Designing a minibinder against a Bacillus fibronectin type III domain

The binder covers a surface of beta strands and adjoining loops, where polar, charged and hydrophobic side chains lie beside exposed backbone. This surface belongs to the target, a fibronectin type III domain-containing protein from Bacillus.

Target sequence, possibly a single domain of the protein: MKITLATIPNAPQNLQLENASENEITISWSPVEEATSYDVYRSGKKITNTTETTHTSTGLNPDVQYTFAVVAINDVGESEKSESLVTRTTKSAG

Starting binder, a helical protein of 93 residues: SLIERQILAAVRQALKIAKSKTLSPKEKKKQVITILQKLVAKIKKAGGAKNYNLYEITNNYLQAIKEMKDDDEKGLRDAVKELLEVVRAAIRQ

This is the structural model for those sequences.
């Protein structure tokens, strides 16, 4: 029987913008095999922890840049942050 | 523009503070917050649609930094470095 040492997860990959509106942004990333959850960072702030590979930020200001990054987590520890995804909300309708 | 150069100079100074080898972690955070608070106020006073985005970007990072633990030196350095990169990109557009 082979014993595999537990390690921290790899950094999340393939952060993508799924949708942007004037007050919301939805992002996704590829699942990380050894992760049990993910911390989502927006503009340097950890805003939530999720077991999903998507996140929707709400209550955002229109026509503003928001930078996202994700950290994968397991019982051993945390990955490095993913590469950042620069996004922008759309302008207000009026 | 003048406000854009002031933004870059202030954030570069904040990064220098965050990388200091002589200041305590708490003092680094305090000085970075002071720099960014003054910068946010200056951008808001300058006004205008172009500066609205720069104000919001800078204010978002200021709030994130204020919420960090005082001894989170890596978090502080990473946040200020990211802010510099983001404002540079925003200014070029």
């Amino acid at each position: 029987m082979k014993i595999t040492l537990a390690t921290i997860p790899n950094a999340p990959q393939n952060l993508q913008l799924e949708n942007a509106s004037e007050n919301e942004i939805t992002i996704s990333w590829s699942p990380v095999e050894e992760a049990t959850s993910y911390d989502v960072y927006r503009s340097g702030k950890k805003i939530t922890n999720t077991t999903e590979t998507t996140h929707t930020s709400t209550g955002l200001n229109p026509d503003v840049q928001y930078t996202f990054a994700v950290v994968a987590i397991n019982d051993v520890g945390e990955s490095e942050k993913s590469e950042s995804l620069v996004t922008r909300t759309t302008k207000s309708a009026g | 523009s003048l406000i854009e150069r002031q933004i870059l100079a202030a954030v570069r100074q904040a990064l220098k503070i965050a990388k200091s080898k002589t200041l305590s972690p708490k003092e680094k955070k305090k000085q970075v917050i002071t720099i960014l608070q003054k910068l946010v106020a200056k951008i808001k006073k300058a006004g205008g649609a172009k500066n609205y985005n720069l104000y919001e970007i800078t204010n978002n990072y200021l709030q994130a930094i204020k919420e960090m633990k005082d001894d989170d030196e890596k978090g502080l350095r990473d946040a200020v470095k990211e802010l510099l990169e983001v404002v540079r990109a925003a200014i070029r557009q």

All structures and effects on binding here are computed, reflecting a model's assessment of the interface rather than measurements. Every edit is to the binder, and each mutant is built on the best design so far and compared with it.

What does N53D do on helix 3, where Asn53 hydrogen bonds to the backbone of target Gln65?

Prediction: It is expected to reduce affinity. Asp53 forms a salt bridge with target Arg88, but the backbone bond goes, as do the contacts of binder Tyr52 with target Val64 and binder Glu56 with target Asn61. These losses may outweigh the new pairing.

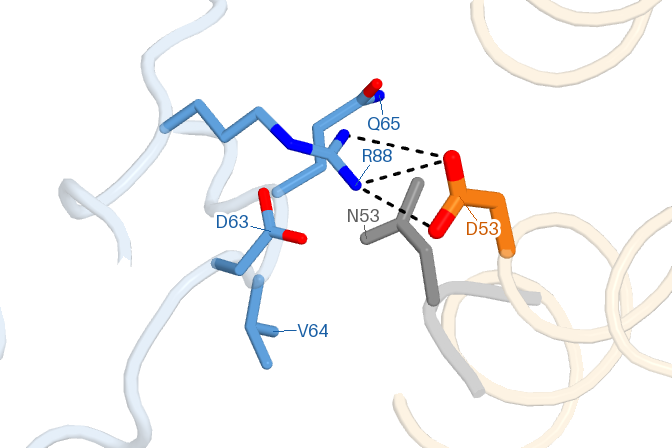
N53D, with the old side chain gray, the new one orange, and target residues including Gln65 and Arg88 blue. These views use one predicted model apiece and draw its polar contacts as dashes; the text goes by what most predictions agree on, which may be fewer bonds.

What if N53D comes with A64G, where Ala64 rests against target Gly44 and Lys45?

Prediction: Affinity is again expected to fall. Asp53 makes the same trade and Gly64 only grazes target Lys45. A new salt bridge from binder Glu82 to target Lys81 apparently cannot compensate.

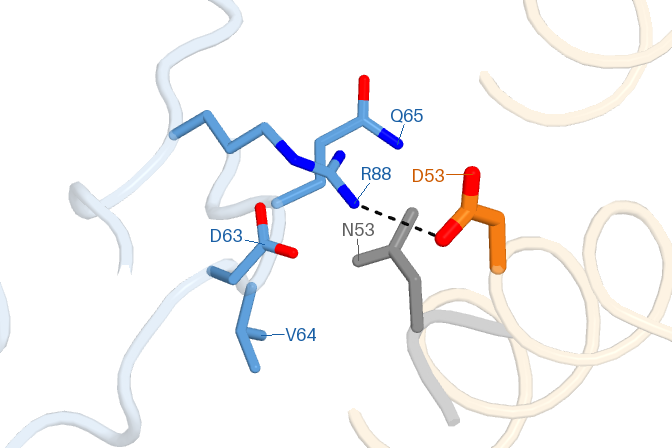
N53D near target Val64, Gln65 and Arg88.

How does N53D fare alongside E56Q and Y61F? Glu56 contacts target Asn61 and Val64, while Tyr61 lies over target Ser43 and Gly44.

Prediction: This mutant is expected to enhance affinity, and all three edits carry forward. The binder shifts: Gln56 hydrogen bonds to target Arg88 and the backbone of target Asp63 and Gln65, Asp53 pairs with that arginine, and Phe61 also reaches target Thr67. Binder Asn60 gains a bond to the target backbone. The new arrangement may satisfy more polar groups, though no single edit can be credited.

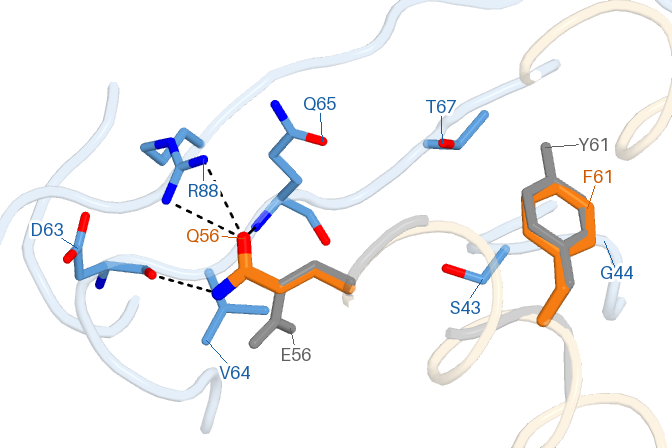
E56Q and Y61F near target Gln65, Thr67 and Arg88, with the old binder laid onto the new pose.

What follows from F61T, replacing the ring that covers target Ser43, Gly44 and Thr67?

Prediction: Affinity is expected to drop sharply, and the binder cannot be placed reliably. Threonine is probably too small to span this patch.

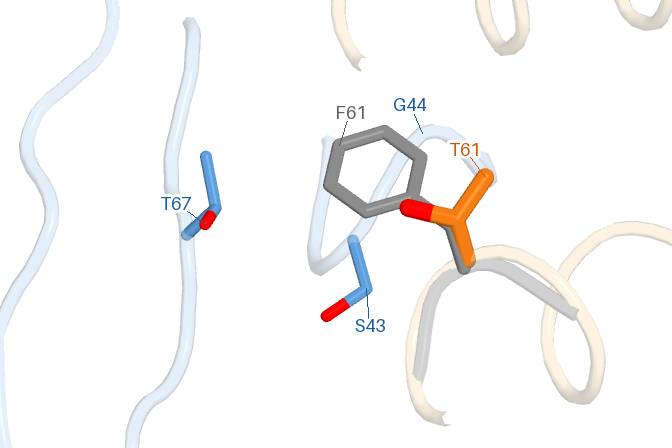
F61T laid onto the earlier pose, beside target Ser43, Gly44 and Thr67.

And Q56N, shortening the amide side chain that bonds to target Arg88 and the nearby backbone?

Prediction: The edit is expected to reduce affinity. Asn56 rests on target Val64 without those hydrogen bonds, suggesting that glutamine's extra reach matters.

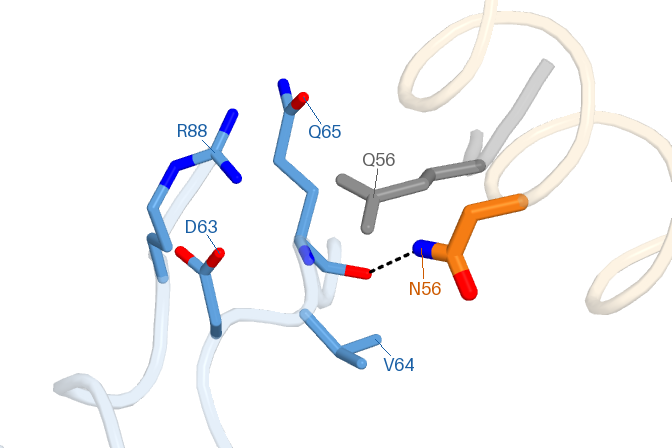
Q56N among target Asp63, Val64, Gln65 and Arg88.

What happens with E67N, A79V and V86I? Glu67 pairs with target Lys45; on helix 4, Ala79 meets target Gly44, and binder Val86 skims target Thr67, Ser84 and Val86.

Prediction: Much weaker binding is expected, with no dependable placement. A lost charge pair or crowding by the larger side chains could be responsible.

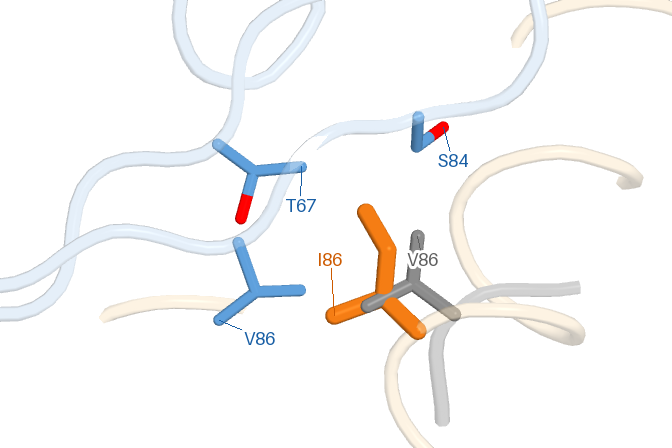
Binder V86I near target Thr67, Ser84 and Val86.

How about F61V with A64L, where both old residues touch target Ser43?

Prediction: Together they are expected to reduce affinity greatly, leaving the binding geometry uncertain. Valine may cover too little of the ring's patch, and leucine may crowd the loop.

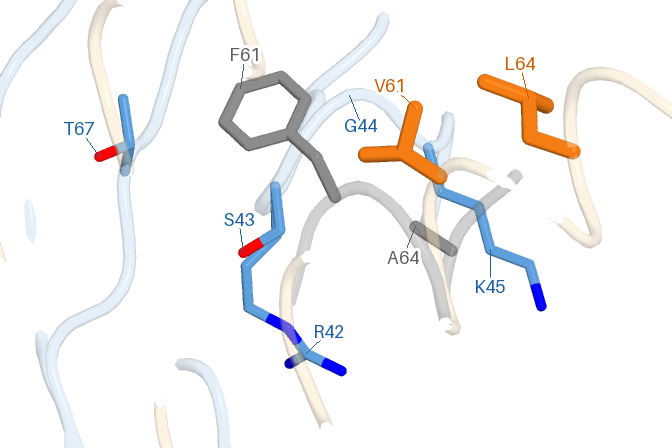
F61V and A64L beside target Ser43, Gly44, Lys45 and Thr67.

What comes of D53E, I57T and D78A? Asp53 pairs with target Arg88, both it and Ile57 lean on target Gln65, and Asp78 brushes target Lys81.

Prediction: A large loss of affinity is expected. Glu53 keeps the salt bridge, and both it and Thr57 hydrogen bond to target Gln65, but binder Gln56 loses its bond to that residue's backbone. The new bonds may be poor substitutes for this one and for isoleucine's packing.

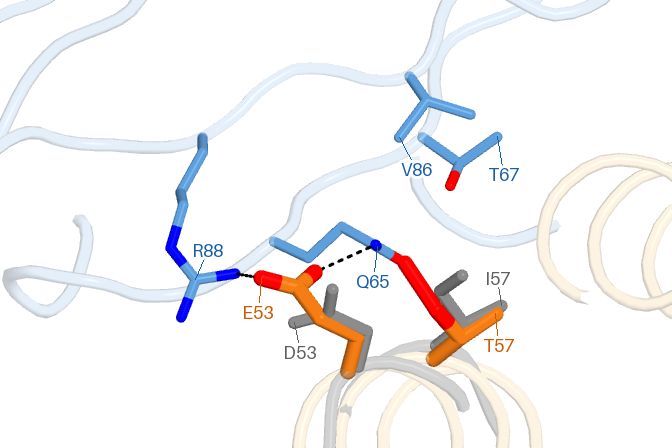
D53E and I57T near target Gln65 and Arg88.

What if Q56N, at the backbone-binding glutamine, is paired with A64G, removing the methyl against target Ser43?

Prediction: Affinity is expected to stay about the same, so neither edit is kept. Asn56 again rests on target Val64, while Gly64 makes only faint contact. Since Q56N alone fares worse, glycine seems to offset its cost.

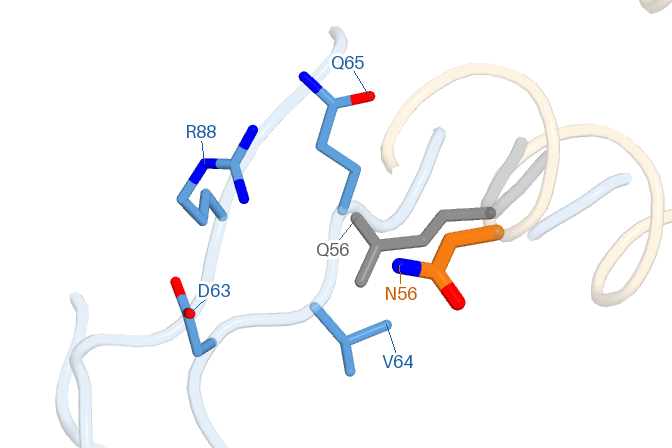
Q56N beside target Asp63, Val64, Gln65 and Arg88.

What does N60F do, given that Asn60 hydrogen bonds to the backbone of target Gln65?

Prediction: It is expected to reduce affinity severely, and no clear binding mode emerges. Phenylalanine's side chain cannot make that bond and may be too bulky here.

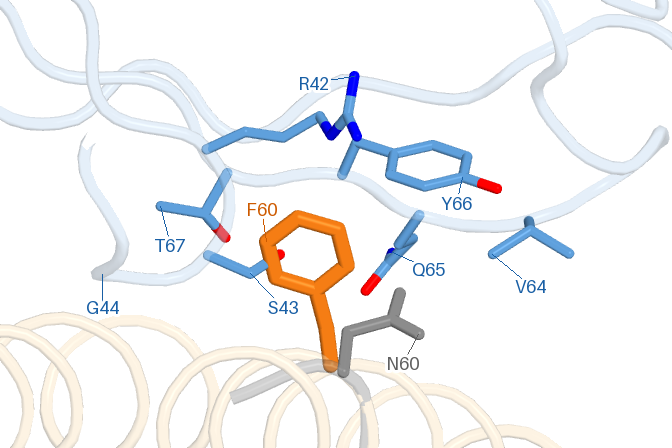
N60F laid onto the earlier pose, near target Val64, Gln65 and Tyr66.

How do F61Y and E67N fare, altering the ring over target Gly44 and the partner of target Lys45?

Prediction: Far lower affinity is expected, with the binder's position unresolved. The added hydroxyl may fit poorly, and neutral asparagine cannot form the salt bridge.

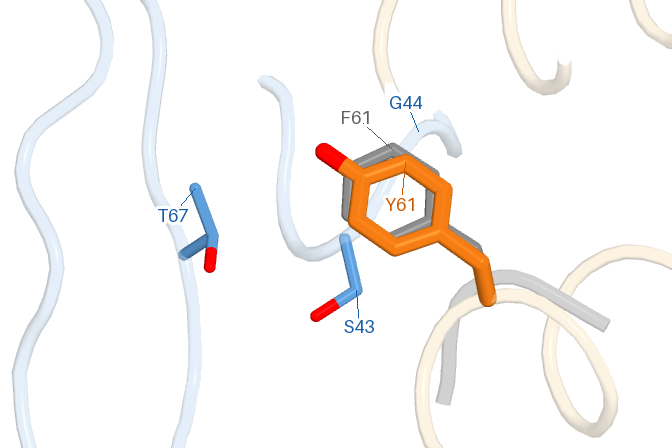
F61Y beside target Ser43, Gly44 and Thr67.

What about A64G alone, at the alanine touching target Ser43?

Prediction: This edit is expected to enhance affinity and is kept. Gly64 scarcely meets target Ser43 and Lys45, so new contacts do not explain the gain. Losing the methyl may ease the fit in the shifted pose, although it does not rescue N53D in the starting design.

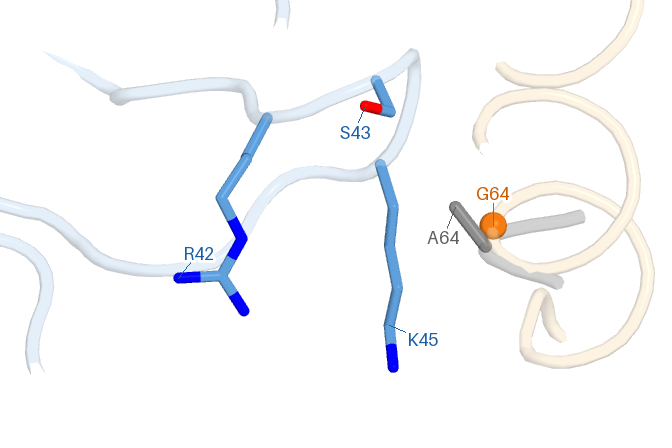
A64G near target Arg42, Ser43 and Lys45.

What results from G64W and E67Y, where Gly64 skirts target Ser43 and Glu67 pairs with target Lys45?

Prediction: Affinity is expected to fall steeply, and the modelled complex is unreliable. Tryptophan probably crowds the loop, while tyrosine gives up the negative charge.

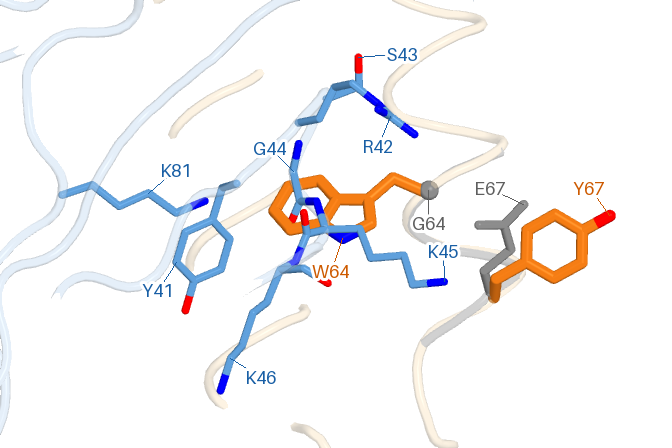
G64W and E67Y laid onto the earlier pose, near target Ser43, Gly44 and Lys45.

And F61V with D78E, changing the ring over target Gly44 and a glancing contact with target Lys81?

Prediction: The pair is expected to reduce affinity greatly, with no trustworthy placement. Loss of the ring is the likelier cause, given the result for F61T.

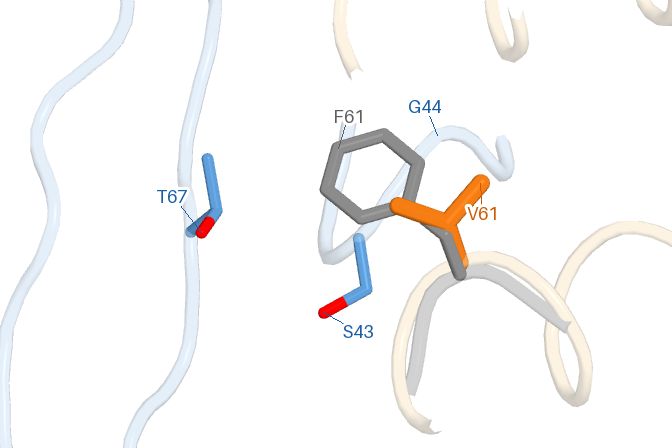
F61V laid onto the earlier pose, beside target Ser43, Gly44 and Thr67.

What do F61H, G64A and K81E do? Phe61 and Gly64 face the loop around target Ser43, while binder Lys81 has no lasting target contact.

Prediction: Expected affinity is much lower. His61 touches target Ser43 and Thr67 but leaves Gly44, and binder Glu82 lets go of target Ser84. Despite added packing elsewhere, the smaller polar ring and the restored methyl against target Ser43 may both be costly.

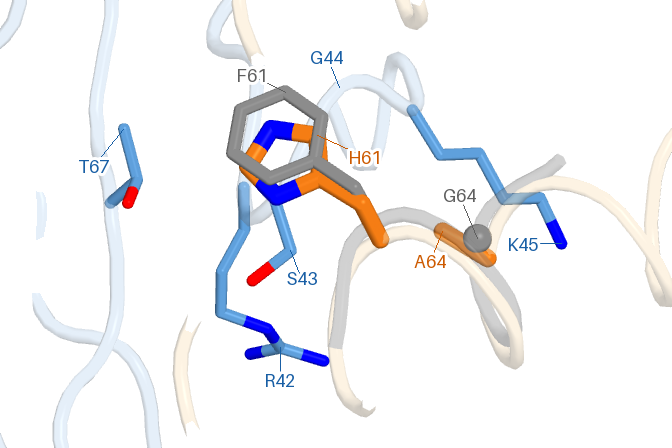
F61H and G64A near target Ser43, Gly44 and Thr67.

How does Q37R with N60E turn out? Gln37 on helix 2 makes no consistent target contact, and Asn60 bonds to the backbone of target Gln65.

Prediction: Enhanced affinity is expected, and both edits carry forward. Glu60 lies against target Val64 and Tyr66, binder Asp53 adds a backbone hydrogen bond to target Gln65, and binder Ile57 reaches target Val86. Arg37 finds no steady partner, so glutamate's longer side chain is the more plausible contributor.

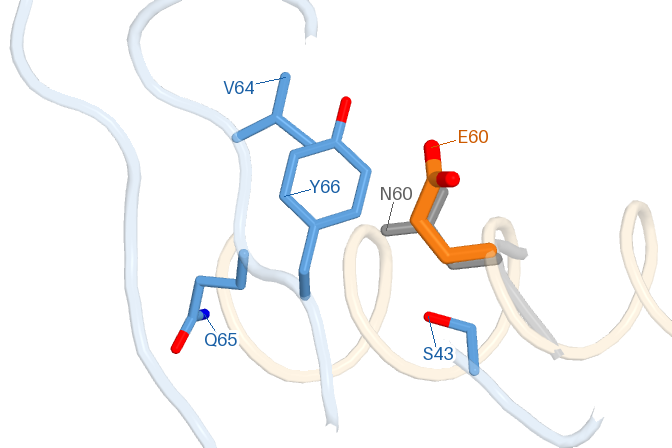
N60E among target Ser43, Val64, Gln65 and Tyr66.

What if E60N and F61Y restore the starting residues, replacing Glu60 against target Val64 and Tyr66, and Phe61 over target Ser43, Gly44 and Thr67?

Prediction: This is expected to reduce affinity sharply. Asn60 regains its backbone bond, but Tyr61 misses target Thr67 and binder Asp53 loses hold of target Gln65. Helix 3 may sit less snugly.

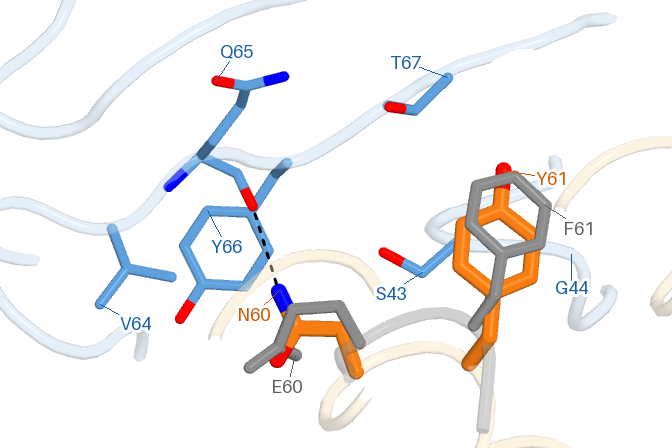
E60N and F61Y near target Gly44, Gln65, Tyr66 and Thr67.

What happens when E60N, at that same glutamate, comes with I33V, at a helix 2 residue without stable target contact?

Prediction: Affinity is expected to decline. Asn60 bonds to the target backbone again, but binder Asp53 loses its backbone bond and binder Ile57 leaves target Val86. This supports a role for Glu60, and the milder loss suggests that Tyr61 adds to the previous mutant's cost, though neither edit is isolated.

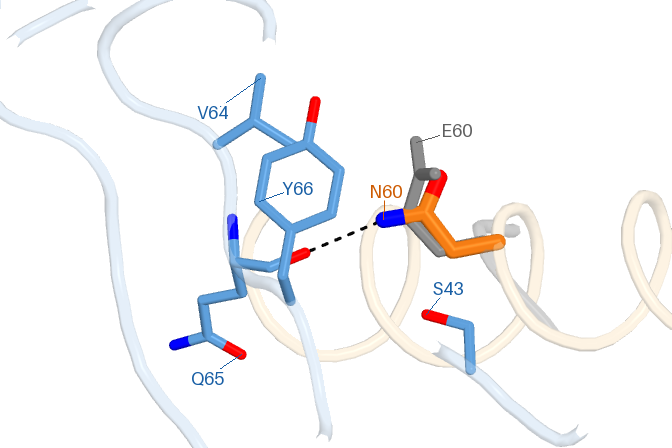
E60N beside target Val64, Gln65 and Tyr66.

The best design overall carries Q37R, N53D, E56Q, N60E, Y61F and A64G. It has a confidently modelled interface and is predicted to bind far better than the start.

Final sequence: SLIERQILAAVRQALKIAKSKTLSPKEKKKQVITILRKLVAKIKKAGGAKNYDLYQITNEFLQGIKEMKDDDEKGLRDAVKELLEVVRAAIRQ

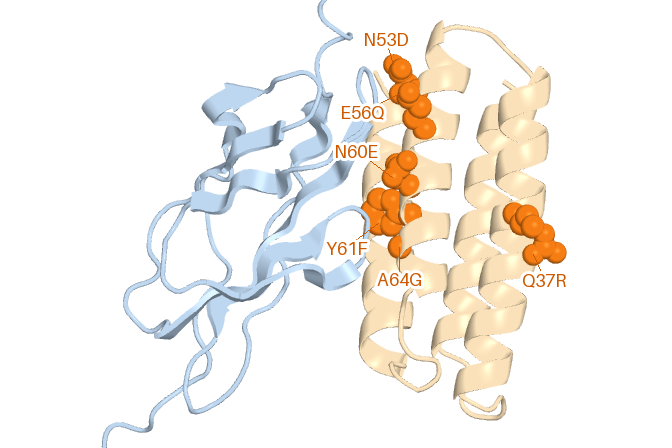
The final complex, with the target pale blue, the binder pale orange, and side chains that differ from the start as orange spheres.

The predictions favor a binder whose helix 3 carries the interface. Around target Gln65 and Arg88, they favor Asp53 together with Gln56, an amide long enough to reach the target backbone, and hydrophobic Ile57. Further along, they favor Glu60 against target Val64 and Tyr66, a nonpolar Phe61 ring over target Ser43, Gly44 and Thr67, minimal bulk at position 64, and acidic Glu67 opposite target Lys45. Helix 4 lends support through small Ala79 on target Gly44, Glu82 at target Lys81 and Ser84, and Val86 on the target's own Val86.

The clearest things to avoid in these predictions are a small residue at binder position 61, a shorter amide at 56, an aromatic ring at 60, and Asp53 without its accompanying edits. Bulk at 64, a polar ring at 61 and loss of the charge at 67 also look unfavorable, though that evidence comes from combined edits.